# Mutating a minibinder against mannitol-specific phosphotransferase enzyme IIA

The target was the mannitol-specific phosphotransferase enzyme IIA component from Actinomycetes.

Target sequence: MSEILSRDLIIASGTASTKEDAIREAGGLLVRAGAVSEEYVDAMVEREHTVSTFMGNHLAIPHGTNEAKEKIAHSAISLVRYANPIDWGDGNPVRIVAGIAGVNNEHLTILSKIAIIFSDEDEAQKLLDAPDADGIYHILEGVNAE

Starting binder: SDDEAEEKLIKALKNFMKKVEKKHGKNKKAVKRVLRVLKFLKREVKVDGPDSEQVQQELKKFIKKLEKMLKKL

Predicted structure:
Amino acid sequence: MSEILSRDLIIASGTASTKEDAIREAGGLLVRAGAVSEEYVDAMVEREHTVSTFMGNHLAIPHGTNEAKEKIAHSAISLVRYANPIDWGDGNPVRIVAGIAGVNNEHLTILSKIAIIFSDEDEAQKLLDAPDADGIYHILEGVNAE
Amino acid sequence: SDDEAEEKLIKALKNFMKKVEKKHGKNKKAVKRVLRVLKFLKREVKVDGPDSEQVQQELKKFIKKLEKMLKKL
């Protein structure tokens, strides 16, 4: 079974400064890994407008619409950390953007694992303070072990 | 399979709730964050996941439990 999160899917210092650009940066990692098409990234942006994916503790978890699920080749998570908070709307600061693609109803399990980790303030802070992408990967590798 | 993914989700949620009660049961801010997560997941299951009665019931059960805990805090 292939890992849903790998080192190649993590950017420790993202460059986007707006919500849409951050979603596209995280989605771009999924495209480069071969997990999704560009159309899925467009769907991720569209989905965010319906109901925000802000989860608290600086986390957003953009993912595509039901219609875009056929554009997913395999399950994957991307993660981009930002040095400066991005305004996710309503005064909600985001520094971690986790892009989610899931096949065969794996979507909700993947979303749940990430959201659960970030519900713990201590774990969220460890990700924000991690020195680099390898540090981020090691904090999140428990997602692959469950 | 859909059944396998559903079982994994339910197991993860049960383990998560045990940890929350043990580690964060006295922390009002932490309970509020967990409640937000569970409400988000309940919405996502309805919109984007398998429409499983079992998953919905587990989420509803945990949400009610956290709401009770929050009232005591």
């Amino acid at each position: 079974m292939s890992e849903i999160l790998s080192r190649d899917l993590i950017i420790a210092s993202g460059t986007a400064s707006t919500k849409e650009d951050a979603i596209r940066e995280a989605g771009g990692l999924l495209v480069r890994a071969g997990a999704v098409s560009e159309e899925y990234v467009d769907a991720m942006v569209e989905r965010e407008h319906t109901v925000s994916t802000f989860m608290g503790n600086h986390l957003a978890i953009p993912h595509g619409t039901n219609e875009a699920k056929e554009k997913i080749a395999h399950s994957a998570i991307s993660l981009v950390r930002y040095a400066n908070p991005i305004d996710w709307g309503d005064g909600n600061p985001v520094r971690i953007v986790a892009g989610i693609a899931g096949v065969n109803n794996e979507h909700l399990t993947i979303l749940s694992k990430i959201a659960i980790i970030f519900s713990d303030e201590d774990e969220a802070q460890k990700l924000l303070d991690a020195p680099d992408a390898d540090g981020i990967y090691h904090i999140l590798e428990g997602v692959n072990a469950e | 399979s859909d059944d396998e993914a559903e079982e994994k989700l339910i197991k993860a949620l049960k383990n998560f709730m045990k940890k929350v009660e043990k580690k964060h049961g006295k922390n009002k801010k932490a309970v509020k964050r967990v409640l937000r997560v569970l409400k988000f997941l309940k919405r996502e299951v309805k919109v984007d996941g398998p429409d499983s009665e079992q998953v919905q019931q587990e989420l509803k059960k945990f949400i009610k439990k956290l709401e009770k805990m929050l009232k005591k805090l």

Every structure and effect on binding described here came from computation, not experiment.

## 1. K8I, A12L, D48A

The binder carrying K8I, A12L and D48A ranked far higher than the start and became the running best. On helix 1, A12 had only grazed target I116, whereas leucine packed against target S112, K113 and I116, plausibly filling a gap. I8 brushed target E146. On helix 2, D48A gave up a salt bridge to target K69 and a hydrogen bond to target H107, so those were dispensable in this combination.

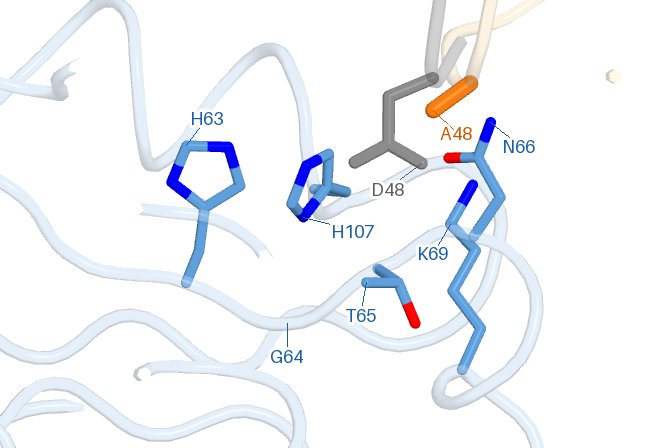
D48A near target N66, K69 and H107, with the old side chain gray, the new one orange and target residues blue. Throughout, dashed lines are the polar contacts of just the one model drawn; the text goes by what most predictions agree on, which may be fewer bonds.

## 2. A5V, H24W, R33M

A5V, H24W and R33M were predicted to be tolerated, without a gain, and were not kept. V5 lay against target N105 as alanine had, and W24 made fuller contact with target D120. M33 traded arginine's salt bridge to target E121 for packing that included target M55 and S119, so gains and losses may have cancelled.

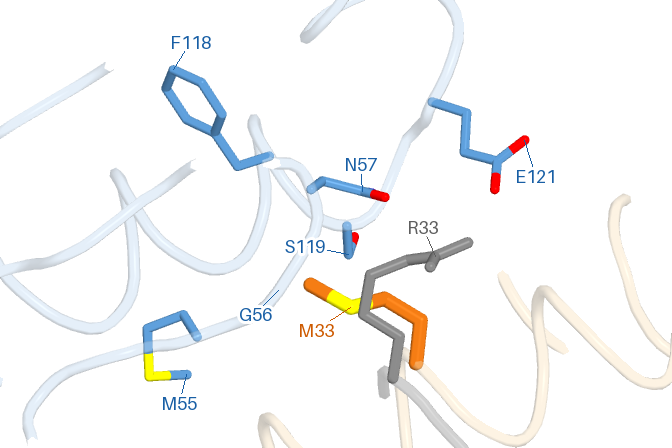
R33M beside target M55, N57, S119 and E121.

## 3. A5V, P50F

With A5V and P50F, the design was predicted to bind far more tightly, making it the running best. Loop residue P50 had lacked a stable contact, while phenylalanine covered target N105 and L108. Binder V5, I8 and L9 now gathered on target T109. Burying more nonpolar surface probably helped, though neither mutation was tested alone.

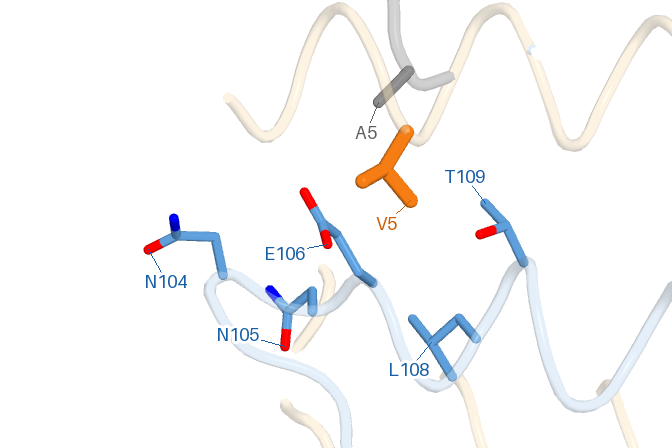
A5V near target N105, L108 and T109.

## 4. K19F, R33M, R36K, F40V

K19F, R33M, R36K and F40V together ranked lower and were dropped. Replacing the arginines removed hydrogen bonds to the target backbone at S119 and F54, plus R33's salt bridge to target E121. Valine kept F40's contact with target M55 but lost I61, apparently being too short. Position 19 still only skimmed target D120.

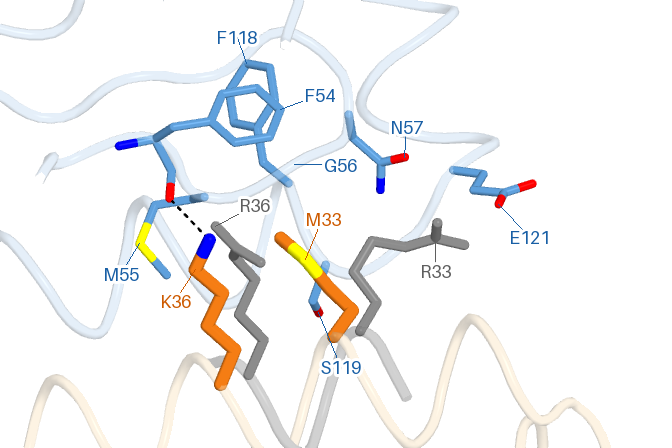
R33M and R36K near target F54, M55, S119 and E121.

## 5. L9T, F16Q, K19Y, R33D

L9T, F16Q, K19Y and R33D were predicted to be severely damaging and were discarded. D33 put a negative charge beside target E121, likely turning attraction into repulsion. Q16 lost phenylalanine's packing against target S119, and T9 hydrogen-bonded to target T109 while the nonpolar cluster there dispersed. Y19 hardly reached the target.

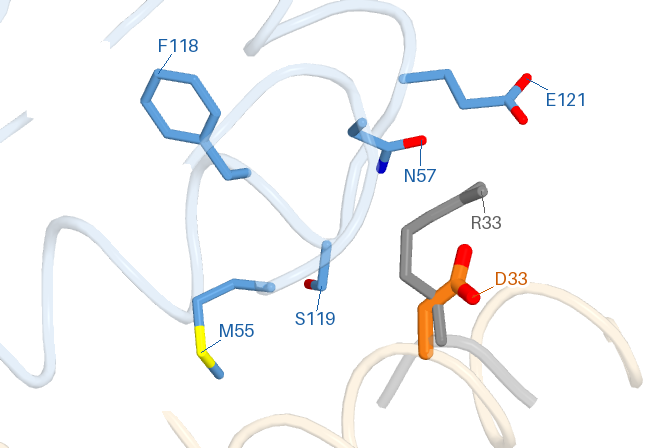
R33D beside target N57, S119 and E121.

## 6. D2S, L12F, V37I, V45R

The D2S, L12F, V37I and V45R variant ranked far below the running best. S2 lost a hydrogen bond to target N105, and R45 brought a charge against hydrophobic target L108. F12 and I37 both widened their contacts, yet binder V5, I8 and L9 came away from target T109, perhaps because the added bulk shifted helix 1.

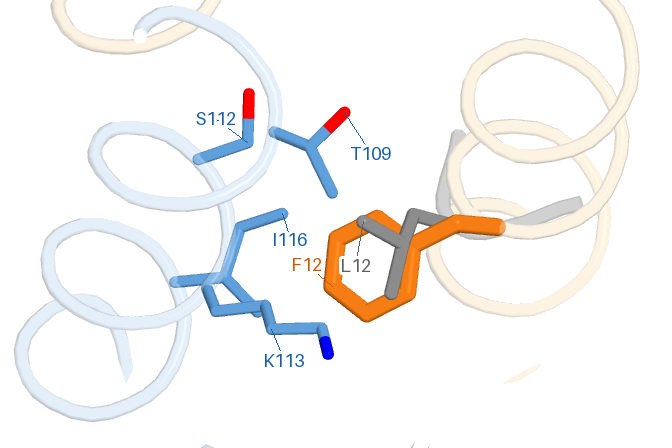
L12F among target T109, S112, K113 and I116.

## 7. L9Y, R36L, E44Q

L9Y, R36L and E44Q gave a design predicted to bind more weakly, so it was set aside. Y9 gained a hydrogen bond to target S112, but L36 lost arginine's hold on target F54 and M55. Q44 exchanged the salt bridge to target R47 for a presumably weaker hydrogen bond, and bonded to the backbone of target S52 instead of H63.

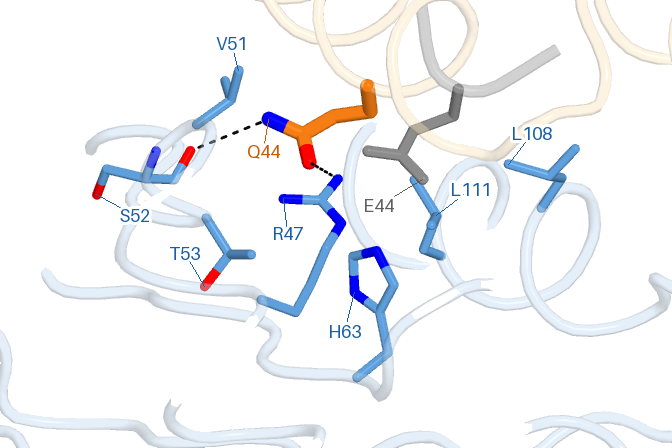
E44Q near target R47, S52, H63 and L111.

## 8. E4K, K11R

E4K with K11R was predicted to be advantageous, and both entered the running best. Neither position had engaged the target before; afterwards R11 just brushed target E146, and binder V5 picked up target E106. These contacts explained little, although extra positive charge may have suited the target's acidic C-terminus.

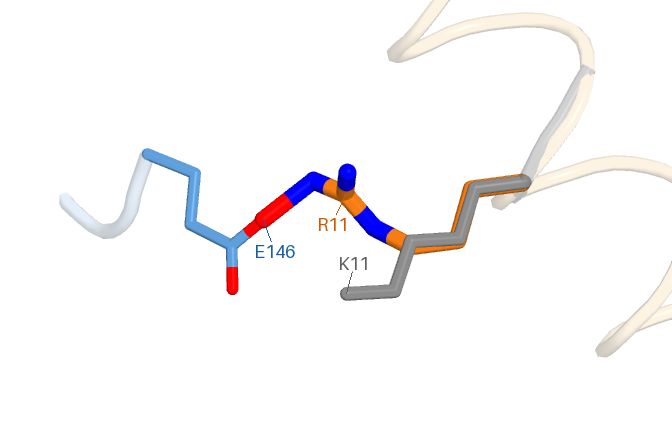
K11R near target E146.

## 9. L12W, A48T

L12W and A48T ranked far lower and were not carried forward. W12 met target K113 as leucine had, and T48 kept target L108 while adding a hydrogen bond to target H107. Binder K23 lost its salt bridge to target D122, but the contacts did not clearly explain so large a drop.

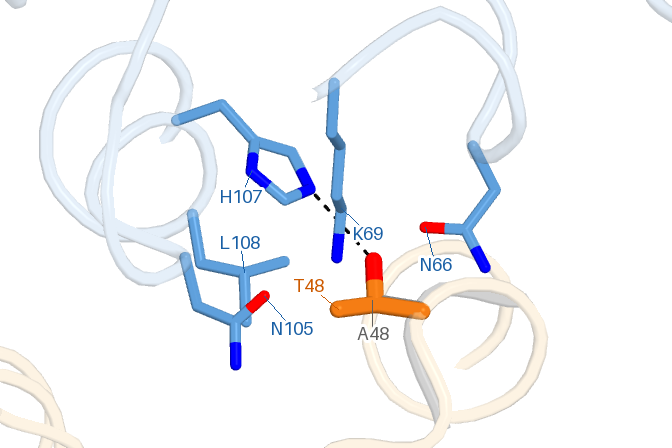
A48T near target K69, H107 and L108.

## 10. V47M, E58L

V47M and E58L left the ranking about level, and the running best stood. Binder M47 added packing against target R47 and retained the backbone hydrogen bond to target N66, which needs no particular side chain. Position 58, on helix 3, stayed out of the interface.

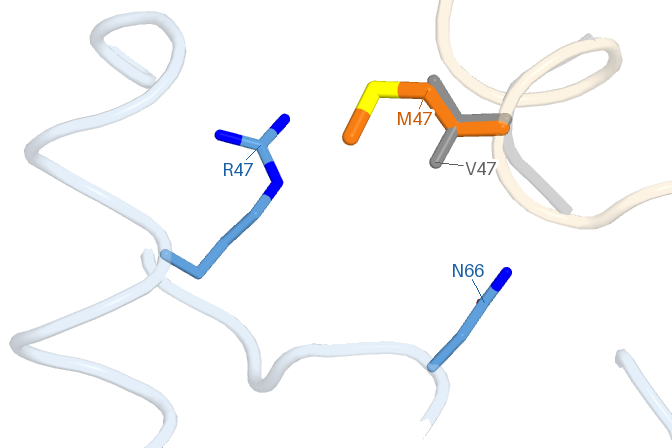
Binder V47M beside target R47 and N66.

## 11. E7R, K42Y

E7R and K42Y were predicted to be tolerated but brought no benefit and were not adopted. Neither position held a lasting target contact before or after, which probably explained the indifference.

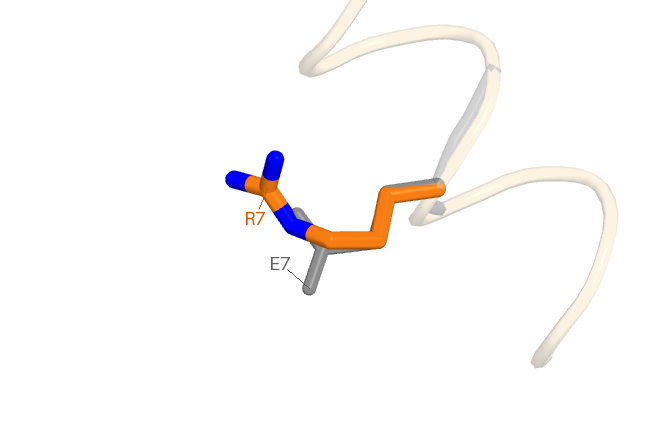
E7R, with no target residue close enough to draw.

## 12. K23N, E44K

K23N plus E44K was predicted to be highly damaging and was rejected. The complex could not be modelled reliably, leaving the new contacts unknown. K23 had paired with target D120 and D122, and E44 with target R47 and H63. Lysine at 44 would be expected to repel that arginine, although either mutation could have contributed.

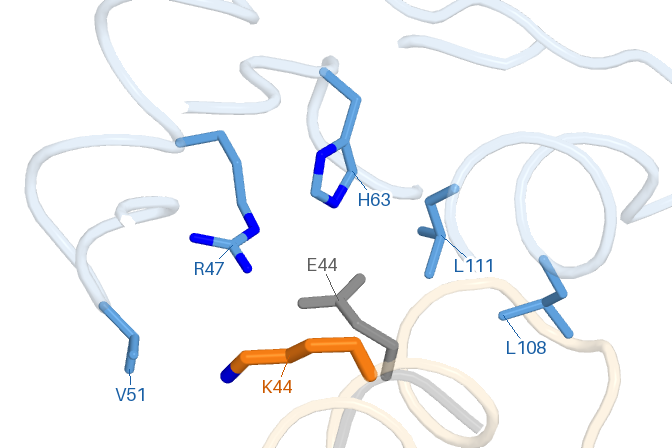
E44K laid onto the earlier design's pose, near target R47 and H63.

## 13. L12Y, L41A, E44D

L12Y, L41A and E44D ranked far lower, leaving the running best unchanged. Again, the binder's placement was uncertain. Alanine probably could not replace L41's packing against target L111 and S112, aspartate may have fallen short of target H63, and tyrosine may have crowded L12's place beside target K113.

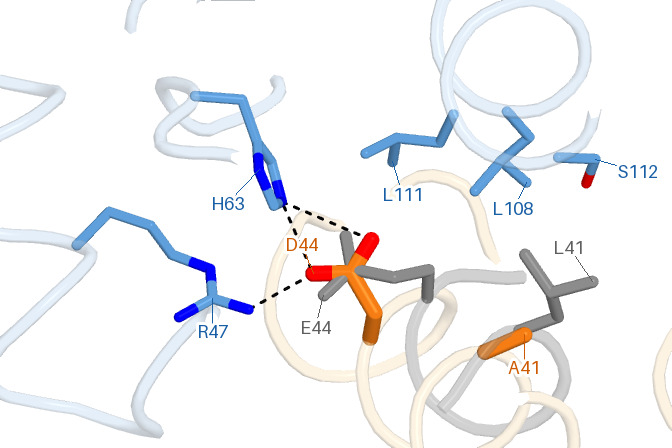
E44D and L41A near target R47, H63, L111 and S112.

## 14. V5Y, F16L, R36E

Weaker binding was predicted for V5Y, F16L and R36E, and none was kept. Y5 added target N105 to valine's contacts, but L16 held only target I116, losing S119. E36 gave up arginine's light contact with target F54, M55 and G56. Those losses may have outweighed the tyrosine's extra reach.

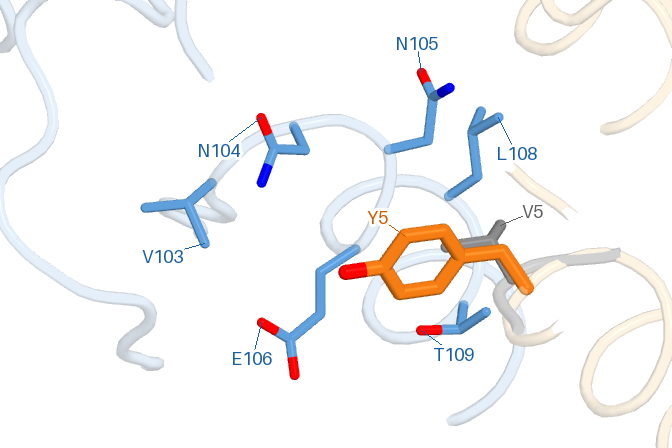
V5Y near target N105, E106 and T109.

## 15. I8K, L9Q

With I8K and L9Q, the design was predicted to bind far more weakly and was dropped. K8 formed a salt bridge to target E146 and Q9 a hydrogen bond to target T109, but both stopped packing against T109, as did binder V5. As in variant 5, polar bonds seemed a poor substitute for that cluster.

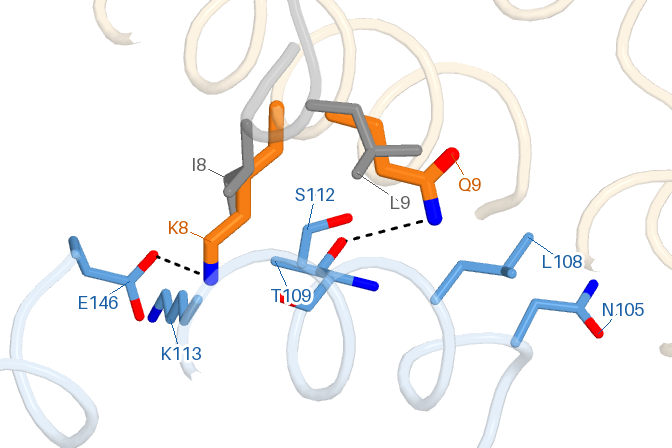
L9Q and I8K near target L108, T109 and E146.

## 16. F40E, E44D

F40E and E44D ranked far lower and were discarded. Both new acids formed salt bridges to target R47, but position 40 lost the ring's packing against target T53 and I61, and D44 no longer reached target H63. Matching the charge was apparently insufficient on this partly hydrophobic surface.

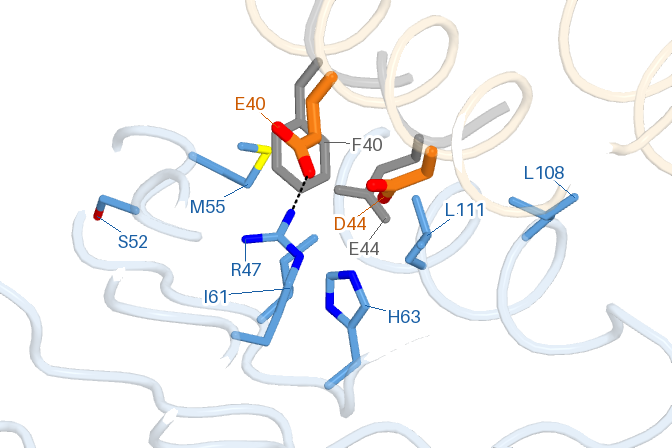
F40E and E44D among target R47, M55, I61 and H63.

## 17. H24W, G25P, L41I, E58L

H24W, G25P, L41I and E58L ranked higher, giving a new running best. W24 rested against target D120, which histidine had only grazed, while I41 kept target S112 but lost L111. P25 and L58 made no stable target contact, though proline may have stiffened the loop. H24W and E58L had each appeared in neutral variants, and no single mutation could be credited.

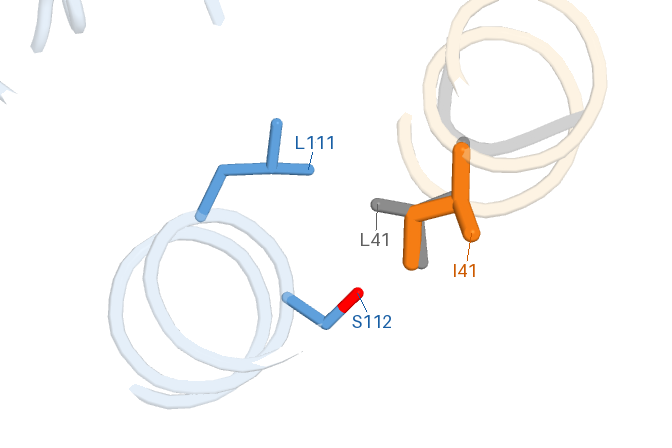
L41I beside target L111 and S112.

## 18. K26N, V47M

K26N and V47M were predicted to make little difference and were left out. Loop position 26 remained off the interface. Binder M47 again added target R47 while preserving the backbone bond to target N66, suggesting that this extra packing was worth little.

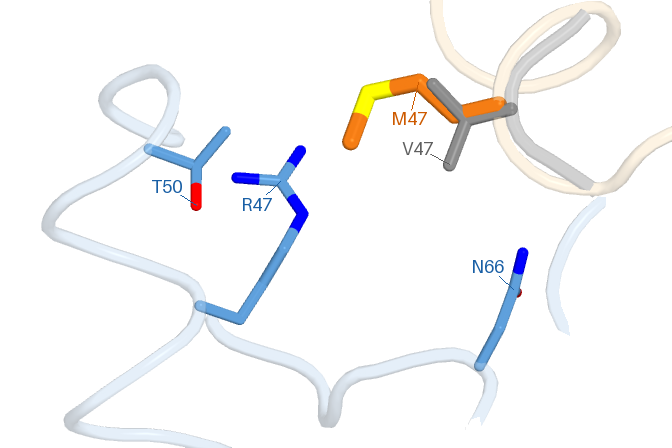
Binder V47M near target R47, T50 and N66.

## The final design and what this target wants

Variant 17 was the best overall, ranking far higher than the start with a confidently predicted interface. It carried E4K, A5V, K8I, K11R, A12L, H24W, G25P, L41I, D48A, P50F and E58L.

Final binder: SDDKVEEILIRLLKNFMKKVEKKWPKNKKAVKRVLRVLKFIKREVKVAGFDSEQVQQLLKKFIKKLEKMLKKL

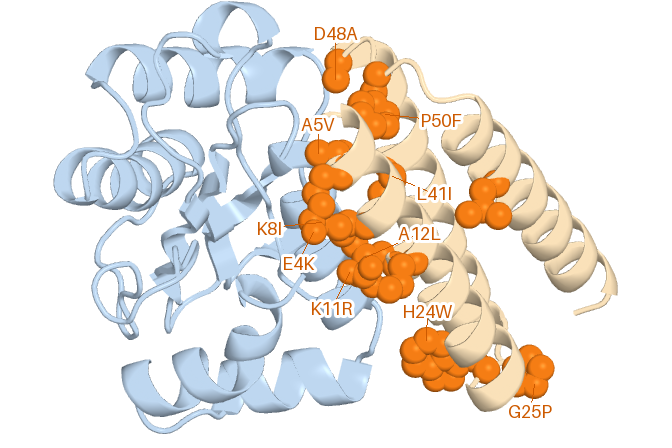
The final complex, with the target pale blue, the binder pale orange and side chains changed from the start as orange spheres.

Because mutations came in groups, preferences at single positions remain inferences. On helix 1, the predictions favored aliphatic V5, I8 and L9 around target T109, leucine at 12 against target K113, and phenylalanine at 16 over target I116 and S119. Basic residues suited the acidic edges: K4 and R11 near target E146, and K19 and K23 near target D120.

On helix 2, they favored arginine at 33 by target S119 and E121, arginine at 36 by the backbone of target F54, and phenylalanine at 40 over target M55 and I61. An aliphatic residue at 41 suited target S112, and glutamate at 44 reached both target R47 and H63. Nonpolar V45, small A48 and the loop's aromatic F50 surrounded target L108.

The predictions went against variants with polar residues at 8 or 9, aromatics at 12, reversed charges at 33, 36 or 44, a small or acidic residue at 40, or a shortened or neutral side chain at 44. Above all, they disfavored buying new polar bonds at the cost of established nonpolar packing.